Fitting an antibody to the acidic loops and aromatic surface of a YCII-related domain

This site poses a mixed chemical problem. Aspartates, which are costly to pull out of water without a polar partner, lie near oily aromatic side chains and a strand with backbone groups available for hydrogen bonding. The target is a YCII-related domain-containing protein from Janthinobacterium sp. AD80, and the binder is an antibody Fv. All structures and binding effects here are computed and would need experiments to confirm them.

The target sequence is: MNDYIIFMHDDTETPVDVATPAWDSYFAMLRASGRFCGGSSIDAGVCVHRSGQAREVTPHLSGYIRVQAESIDDAKRLLIGNPVLNAGGTLEIRELPQD

The starting antibody is: VH: EVQLVESGGGLVQPGRSLRLSCAASGFTIGRSTMHWVRQAPGKGLEWVSGISSRRGTTDYADSVKGRFTISRDNAKNSLYLQMNSLRAEDTALYYCAKYSLFSADDGGARDYWGQGTLVTVSS VL: DIQMTQSPSSLSASVGDRVTITCRASQSVDISLNWFQHKPGKAPKLLIYGADVLASGVPSRFSGSGSGTDFTLTISSLQPEDFATYYCQQRYEITPLTFGQGTKLEIK

Folding the sequences together gives this model.
Amino acid sequence: MNDYIIFMHDDTETPVDVATPAWDSYFAMLRASGRFCGGSSIDAGVCVHRSGQAREVTPHLSGYIRVQAESIDDAKRLLIGNPVLNAGGTLEIRELPQD
Amino acid sequence: EVQLVESGGGLVQPGRSLRLSCAASGFTIGRSTMHWVRQAPGKGLEWVSGISSRRGTTDYADSVKGRFTISRDNAKNSLYLQMNSLRAEDTALYYCAKYSLFSADDGGARDYWGQGTLVTVSS
Amino acid sequence: DIQMTQSPSSLSASVGDRVTITCRASQSVDISLNWFQHKPGKAPKLLIYGADVLASGVPSRFSGSGSGTDFTLTISSLQPEDFATYYCQQRYEITPLTFGQGTKLEIK
């Protein structure tokens, strides 16, 4: 099993509100899978650079989850029912190395 | 840390108006679904109004429709409740509330509430 | 609107007792049902979300169950600090968020 972080980007052109049942249902599936390792919403922030000239924060980033899976293809199965994906947003899967 | 601070309550006569404010810190109010909830003396909690996170769609309890208006000001990171044509039954402690669908290390849901601001509608 | 009905409206119990409070929705809310504890002079505190998930920092003596229309909050061994009013709340819709009428728990 490998560790993955999945960033959720609310990058749709048309704003979509997601109702609580979609989130409750998705997290119930994640908890039942035994593969859910936590997550959080992501809000405003700043970037810091020693020069004092920093880039802006990544736009539309709204949250992340962490999961265990055998591969990226296996991790994609845990996206089924994800409310951000279903609303037309983008999910970005990254592996977290264990060493 | 997330904080919500209500203000603007007071004693008013029936038929008059008040505007409640809720100052938010520790999160971006324009990216959150926000609610007003009230509790009349000796009564339970009653949802009053909400504004959705993305579309900014507003909704109201039947008891306040046409009299109350929820709004937000993203520049001030603040939520408002304009209360017109106040009635004695609007007397209550008014809370500002935010539901976070998942937060903290475990991805668990959180509710955030202010301390409430008291509105008394009396002759 | 989805109406939430709690039972009982009030009860008295002793420290150490097992206490059960029920909530019925007028239509299915799936698992999107929360339980709150509310003490005088404080903001409501989330105990249970998603029908059966314990909120962070809530003692394990609290538990929730149910789906659809019928839900239960259980306190397995009542403590003195559990004196409060308890509310169920549906979150099935973005709005409105309707509450039950409350259950007042008094410690003998």

Numbering runs sequentially along each chain rather than following an antibody scheme. Each candidate is built from and compared with the parent, the best design so far.

Can heavy-chain R55Y with light-chain S32H/V53D go in without costing predicted binding? Heavy-chain Arg55 rests against target Pro15 and Asp17, light-chain Ser32 hydrogen-bonds to target Asp24, and light-chain Val53 grazes target Arg31. No, predicted binding drops sharply. The candidate has no reliable modelled position on the target, so contacts cannot show which mutation is responsible.

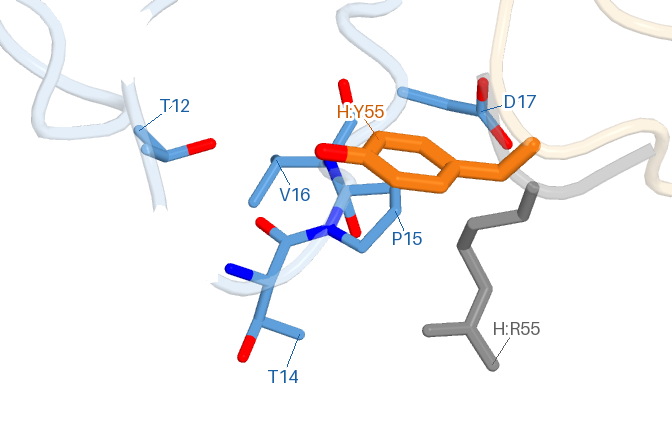
Heavy-chain R55Y is overlaid on the parent's pose near target Pro15 and Asp17, with the old side chain gray, the new one orange and target residues blue. Only one of the repeated predictions is pictured each time, with dashes for its possible hydrogen bonds; the discussion ignores those that don't recur across predictions.

Is heavy-chain L101F/G107L with light-chain I31K predicted to bind more strongly? In the heavy-chain CDR-H3 loop, Leu101 touches target Thr20 and Trp23, and Gly107 pairs its backbone with target Gly39. Light-chain Ile31 leans on target Asp24. No, this candidate is predicted to bind more weakly. On the antibody, Phe101 keeps only the Trp23 contact, Lys31 hardly reaches Asp24, and Leu107 trades its Gly39 bond for one to target Arg31 and contact with Phe36 and Gly38. The extra bulk may shift the loop.

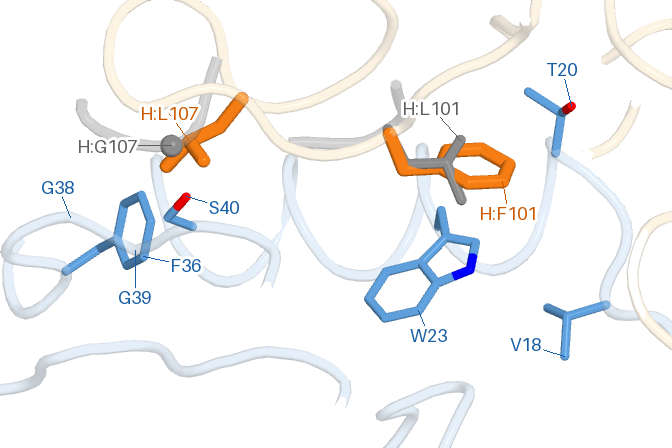
Heavy-chain L101F/G107L is shown with target Thr20, Trp23, Phe36 and Gly39.

Would heavy-chain F27K/F102Y be predicted to bind less well than the parent? Heavy-chain Phe27 only brushes target Asp43, while Phe102 nestles among target Met8, Trp23, Phe27 and the Gly39 to Ser41 strand. Yes, it is expected to bind less well. Heavy-chain Tyr102 hydrogen-bonds to target Asp24 but leaves Met8 and the strand. The new lysine finds no lasting partner, and neighbouring Thr28 loses its bonds to target Asp43, so either mutation could be responsible.

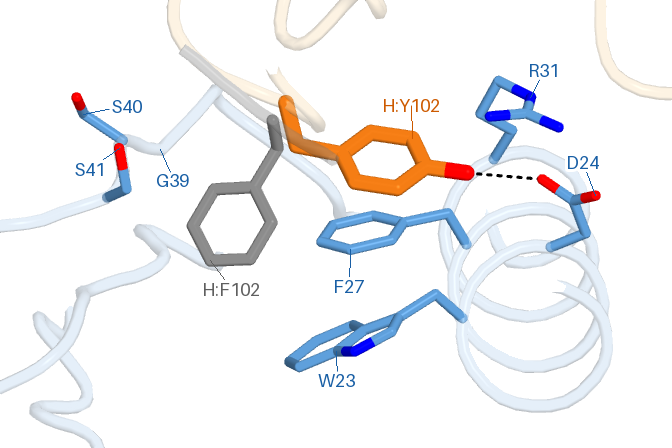
Heavy-chain F102Y is shown with target Trp23, Asp24 and Phe27.

Would heavy-chain F102Y help or hurt alongside light-chain G50V? The phenylalanine occupies that same oily patch, and the glycine skims target Asp24. The pair is predicted to hurt. This time the tyrosine keeps most contacts and the valine meets Asp24, but the heavy-chain CDR-H2 loop loosens from target Pro15 to Asp17. A hydroxyl may suit the patch poorly, though neither candidate tests it alone.

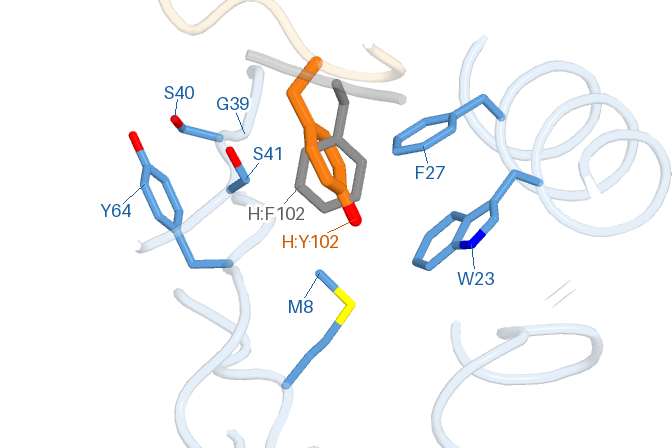
Heavy-chain F102Y appears beside target Met8, Trp23, Phe27 and Ser41.

Is heavy-chain D106Q with light-chain L97I expected to leave the target more firmly bound? The aspartate just reaches target Phe36, and the leucine has no stable target contact. Yes, the predicted hold is firmer, and this becomes the parent. Neither new side chain touches the target consistently, so the contacts do not explain the gain.

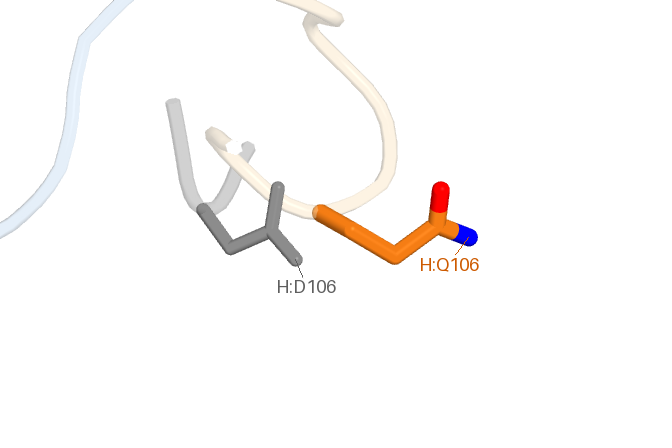
Heavy-chain D106Q is shown with no target residue near enough to draw.

Can heavy-chain T28H/R31H be made without a predicted loss of binding? Both CDR-H1 residues hold target Asp43, the threonine through hydrogen bonds and the arginine through a salt bridge. The arginine also bonds to the target backbone at Ile42 and Leu61. No, computed binding falls steeply. The histidines still hydrogen-bond to Asp43, but the salt bridge and the Ile42 and Leu61 bonds vanish. Shorter and mostly neutral, histidine is probably a poor substitute for arginine here.

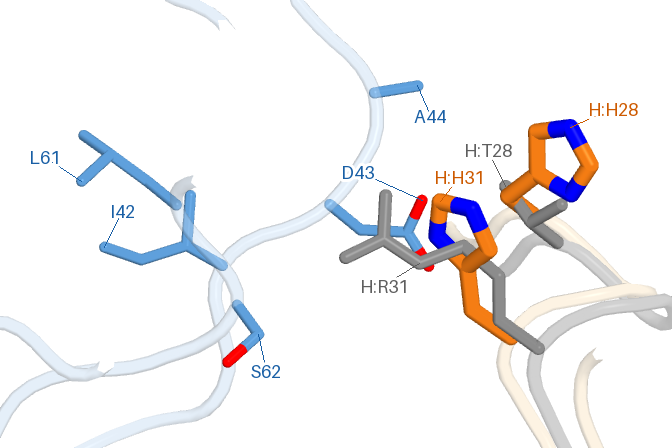
Heavy-chain T28H/R31H is shown with target Ile42, Asp43 and Leu61.

Is heavy-chain F102L/G108I/R110K predicted to strengthen binding? Of the three old residues, only the phenylalanine consistently touches the target, at Met8, Phe27, Ile65 and the strand. No, the prediction is comparable, and the parent stays. The leucine covers less of the patch, but its backbone gains a hydrogen bond to target Ser41, which may compensate.

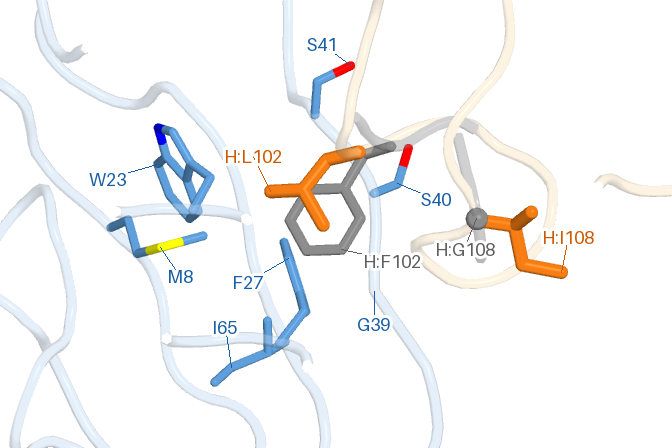
Heavy-chain F102L/G108I is shown with target Met8, Phe27 and Ser41.

Would heavy-chain R54K/A104N with light-chain Y49D be expected to bind less well? The arginine lies against target Asp10, Pro15 and Val16, with a backbone bond to Asp17. The alanine grazes target Ser40, and the framework tyrosine grazes target Arg31. Yes, modelled binding is weaker. The lysine makes a salt bridge with Asp10, but light-chain Asp49 sits near target Asp24, and light-chain Ile94 loses its contacts. Repulsion between the two acids is a plausible cause.

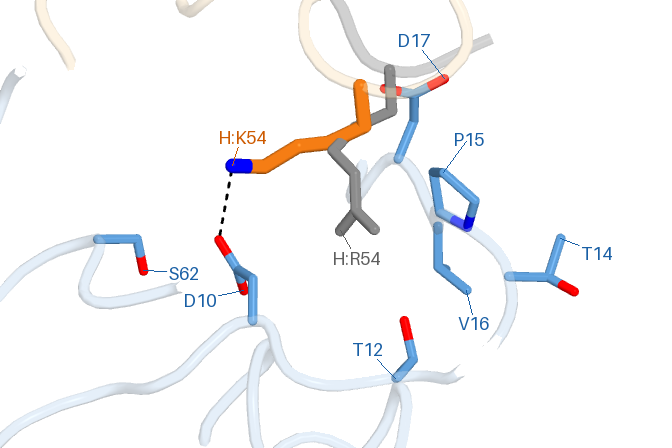
Heavy-chain R54K is shown with target Asp10, Val16 and Asp17.

Would heavy-chain R54K help or hurt together with light-chain S32G/G50T? The arginine starts with the same contacts, while the serine hydrogen-bonds to target Asp24 and the glycine skims it. The combination is predicted to hurt badly. The lysine again pairs with target Asp10 and the threonine meets Asp24, but light-chain Gly32 has no hydroxyl to offer. Crowding an acid while removing its partner is probably costly.

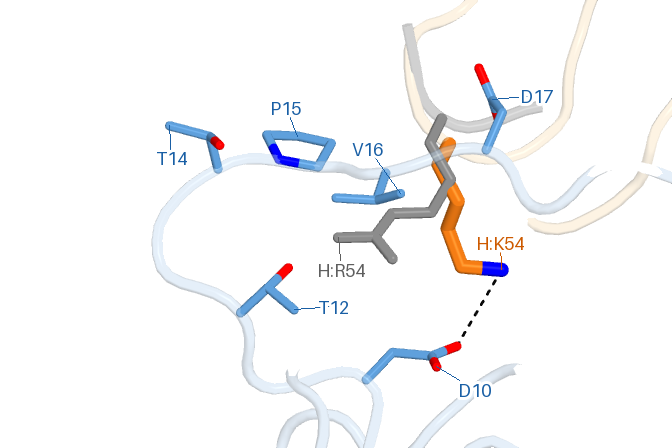
Heavy-chain R54K appears beside target Asp10, Pro15 and Asp17.

Is heavy-chain R31I/S53L with light-chain S32R predicted to hold the target more firmly? Heavy-chain Arg31 supplies the salt bridge to target Asp43, heavy-chain Ser53 brushes target Asp17, and light-chain Ser32 bonds to target Asp24. No, the predicted hold is far weaker, and no dependable arrangement emerges. Putting oily side chains beside acids may contribute, but there are no contacts to confirm it.

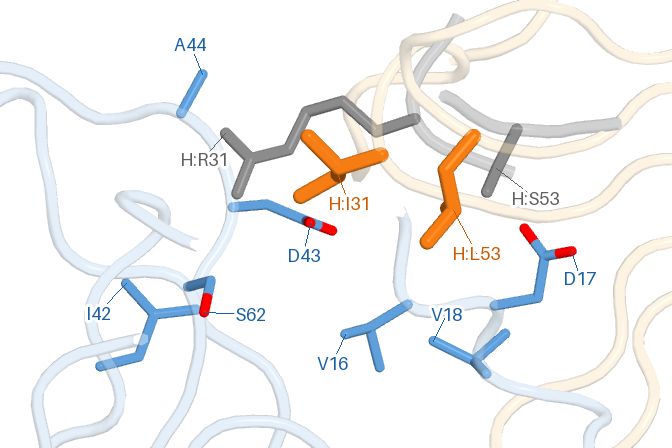
Heavy-chain R31I/S53L is shown with target Asp17 and Asp43.

Can heavy-chain R54A/F102L/Q106D go in without sacrificing computed binding? The arginine lines the target loop around Pro15, the phenylalanine fills the oily patch, and the glutamine has no lasting contact. Yes, binding is expected to improve, and this becomes the parent, with its original aspartate restored. The alanine still touches target Pro15 and Val16 and keeps the backbone bond to Asp17. The leucine rests on target Phe27 and pairs backbones with Ser41. That pairing may help, although the earlier F102L candidate only ties, so the accompanying mutations probably matter.

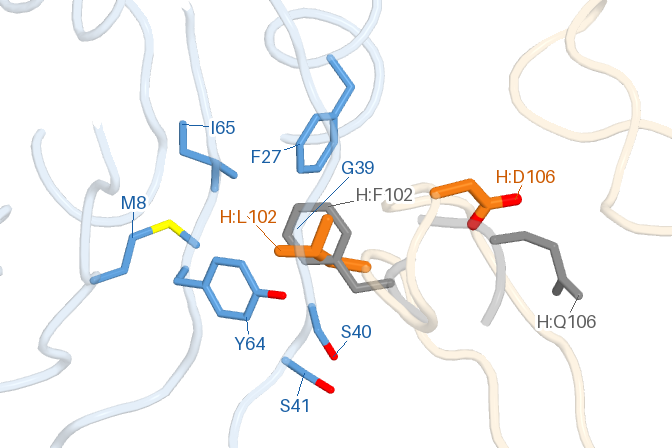
Heavy-chain F102L/Q106D is shown with target Phe27, Gly39 and Ser41.

Is heavy-chain L102F with light-chain I31Q/Y49L predicted to bind more strongly? The leucine bonds to target Ser41, the isoleucine leans on target Asp24, and the tyrosine grazes target Arg31. No, predicted binding is much weaker. The phenylalanine reaches target Ile65 but forfeits the Ser41 bonds, and both light-chain positions lose contact. Backbone pairing may be worth more than bulk, though the light-chain mutations could also explain the drop.

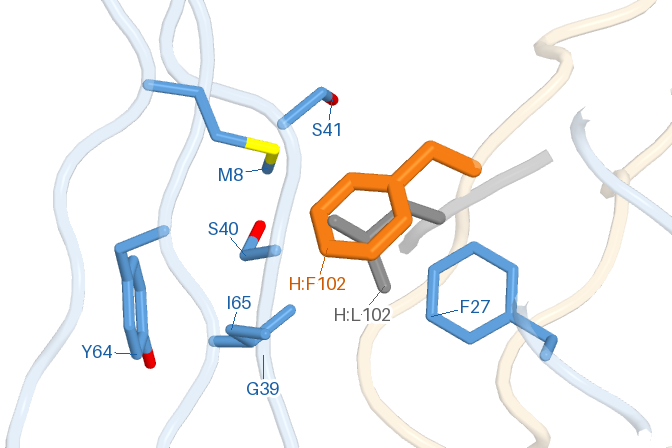
Heavy-chain L102F is shown with target Phe27, Ser41 and Ile65.

Would heavy-chain T33S/G108T/D111W be expected to bind less well than the parent? None of the old residues holds a stable target contact. No, it is predicted to bind better, and it becomes the parent. Of the new residues, only the serine reaches the target, lightly, at Val18 and Ala19. Nearby, heavy-chain Ser53 gains hydrogen bonds to target Asp17 and Val18 as heavy-chain Ser52 releases Asp17. A smaller residue at heavy-chain position 33 may let CDR-H2 resettle, but no candidate isolates it.

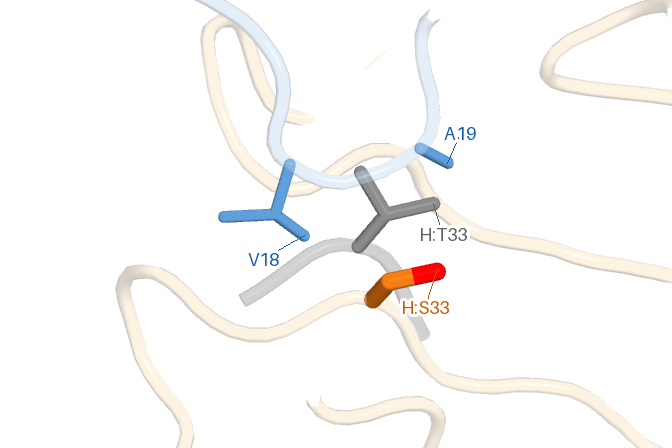
Heavy-chain T33S is shown with target Val18 and Ala19.

Would heavy-chain S33V/S53G/A54R help or hurt? All three positions face the target loop from Asp17 to Ala19, the first with a light touch and the others with hydrogen bonds. The change is predicted to hurt. The arginine bonds to the backbone of target Asp10, but the valine loses contact and the glycine scarcely meets Asp17. Losing the heavy-chain Ser53 bonds is a likely cost.

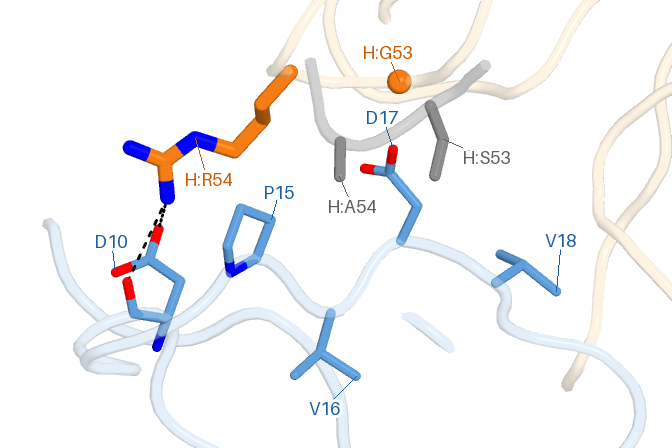
Heavy-chain S53G/A54R is shown with target Asp10, Asp17 and Val18.

Does heavy-chain L102E/A104I with light-chain Y49F give a firmer predicted hold? The leucine touches target Phe27 and Ser40 and pairs with Ser41, while the alanine grazes Ser40 and the tyrosine target Arg31. No, the computed hold is far weaker. The glutamate hydrogen-bonds to Ser41 but loses both Phe27 and the backbone pairing, suggesting that a charge fits this patch poorly. The other new side chains remain peripheral.

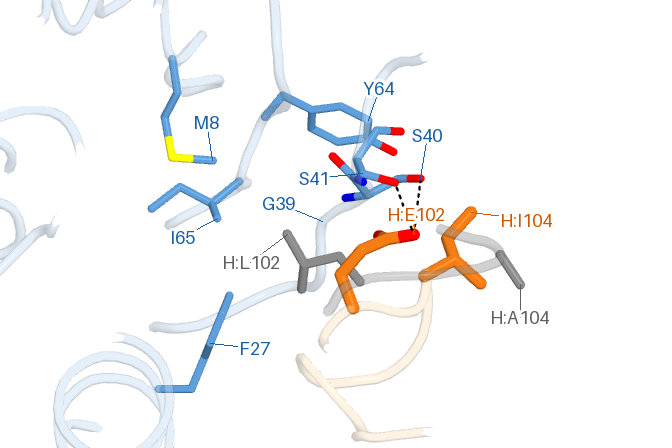
Heavy-chain L102E/A104I is shown with target Phe27, Gly39 and Ser41.

The best design carries heavy-chain T33S/R54A/F102L/G108T/D111W and light-chain L97I. It is predicted to bind far better than the start, with a confidently modelled interface.

Its sequence is: VH: EVQLVESGGGLVQPGRSLRLSCAASGFTIGRSSMHWVRQAPGKGLEWVSGISSARGTTDYADSVKGRFTISRDNAKNSLYLQMNSLRAEDTALYYCAKYSLLSADDGTARWYWGQGTLVTVSS VL: DIQMTQSPSSLSASVGDRVTITCRASQSVDISLNWFQHKPGKAPKLLIYGADVLASGVPSRFSGSGSGTDFTLTISSLQPEDFATYYCQQRYEITPITFGQGTKLEIK

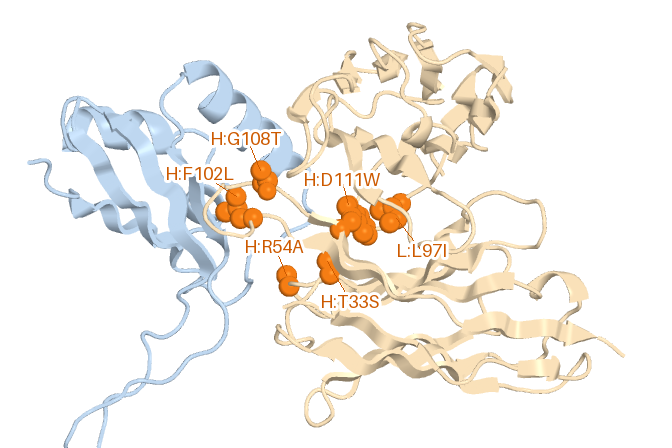
The whole complex is shown with the target pale blue, the antibody pale orange and side chains that differ from the start as orange spheres.

The predictions favor giving the target's acids polar partners: heavy-chain Ser53 for Asp17, heavy-chain Thr28 for Asp43, and light-chain Ser32 and Arg91 for Asp24. Every candidate replacing light-chain Ser32 or heavy-chain Arg31 is predicted to fare far worse, although that arginine is not among the final design's main contacts. Heavy-chain position 54 can be small, probably because its backbone makes the bond to target Asp17.

The predictions also favor moderate oily side chains, heavy-chain Leu101 and Leu102, on the patch around target Trp23 and Phe27, with the CDR-H3 backbone bonded to target Gly39 and Ser41 and heavy-chain Asp105 paired with target Arg66. Because the mutations come in groups, each rule is an inference, but the predictions argue against tyrosine or glutamate at heavy-chain 102, added bulk at heavy-chain 101 and 107, a new acid near target Asp24, and stripping hydrogen bonds from the target's aspartates.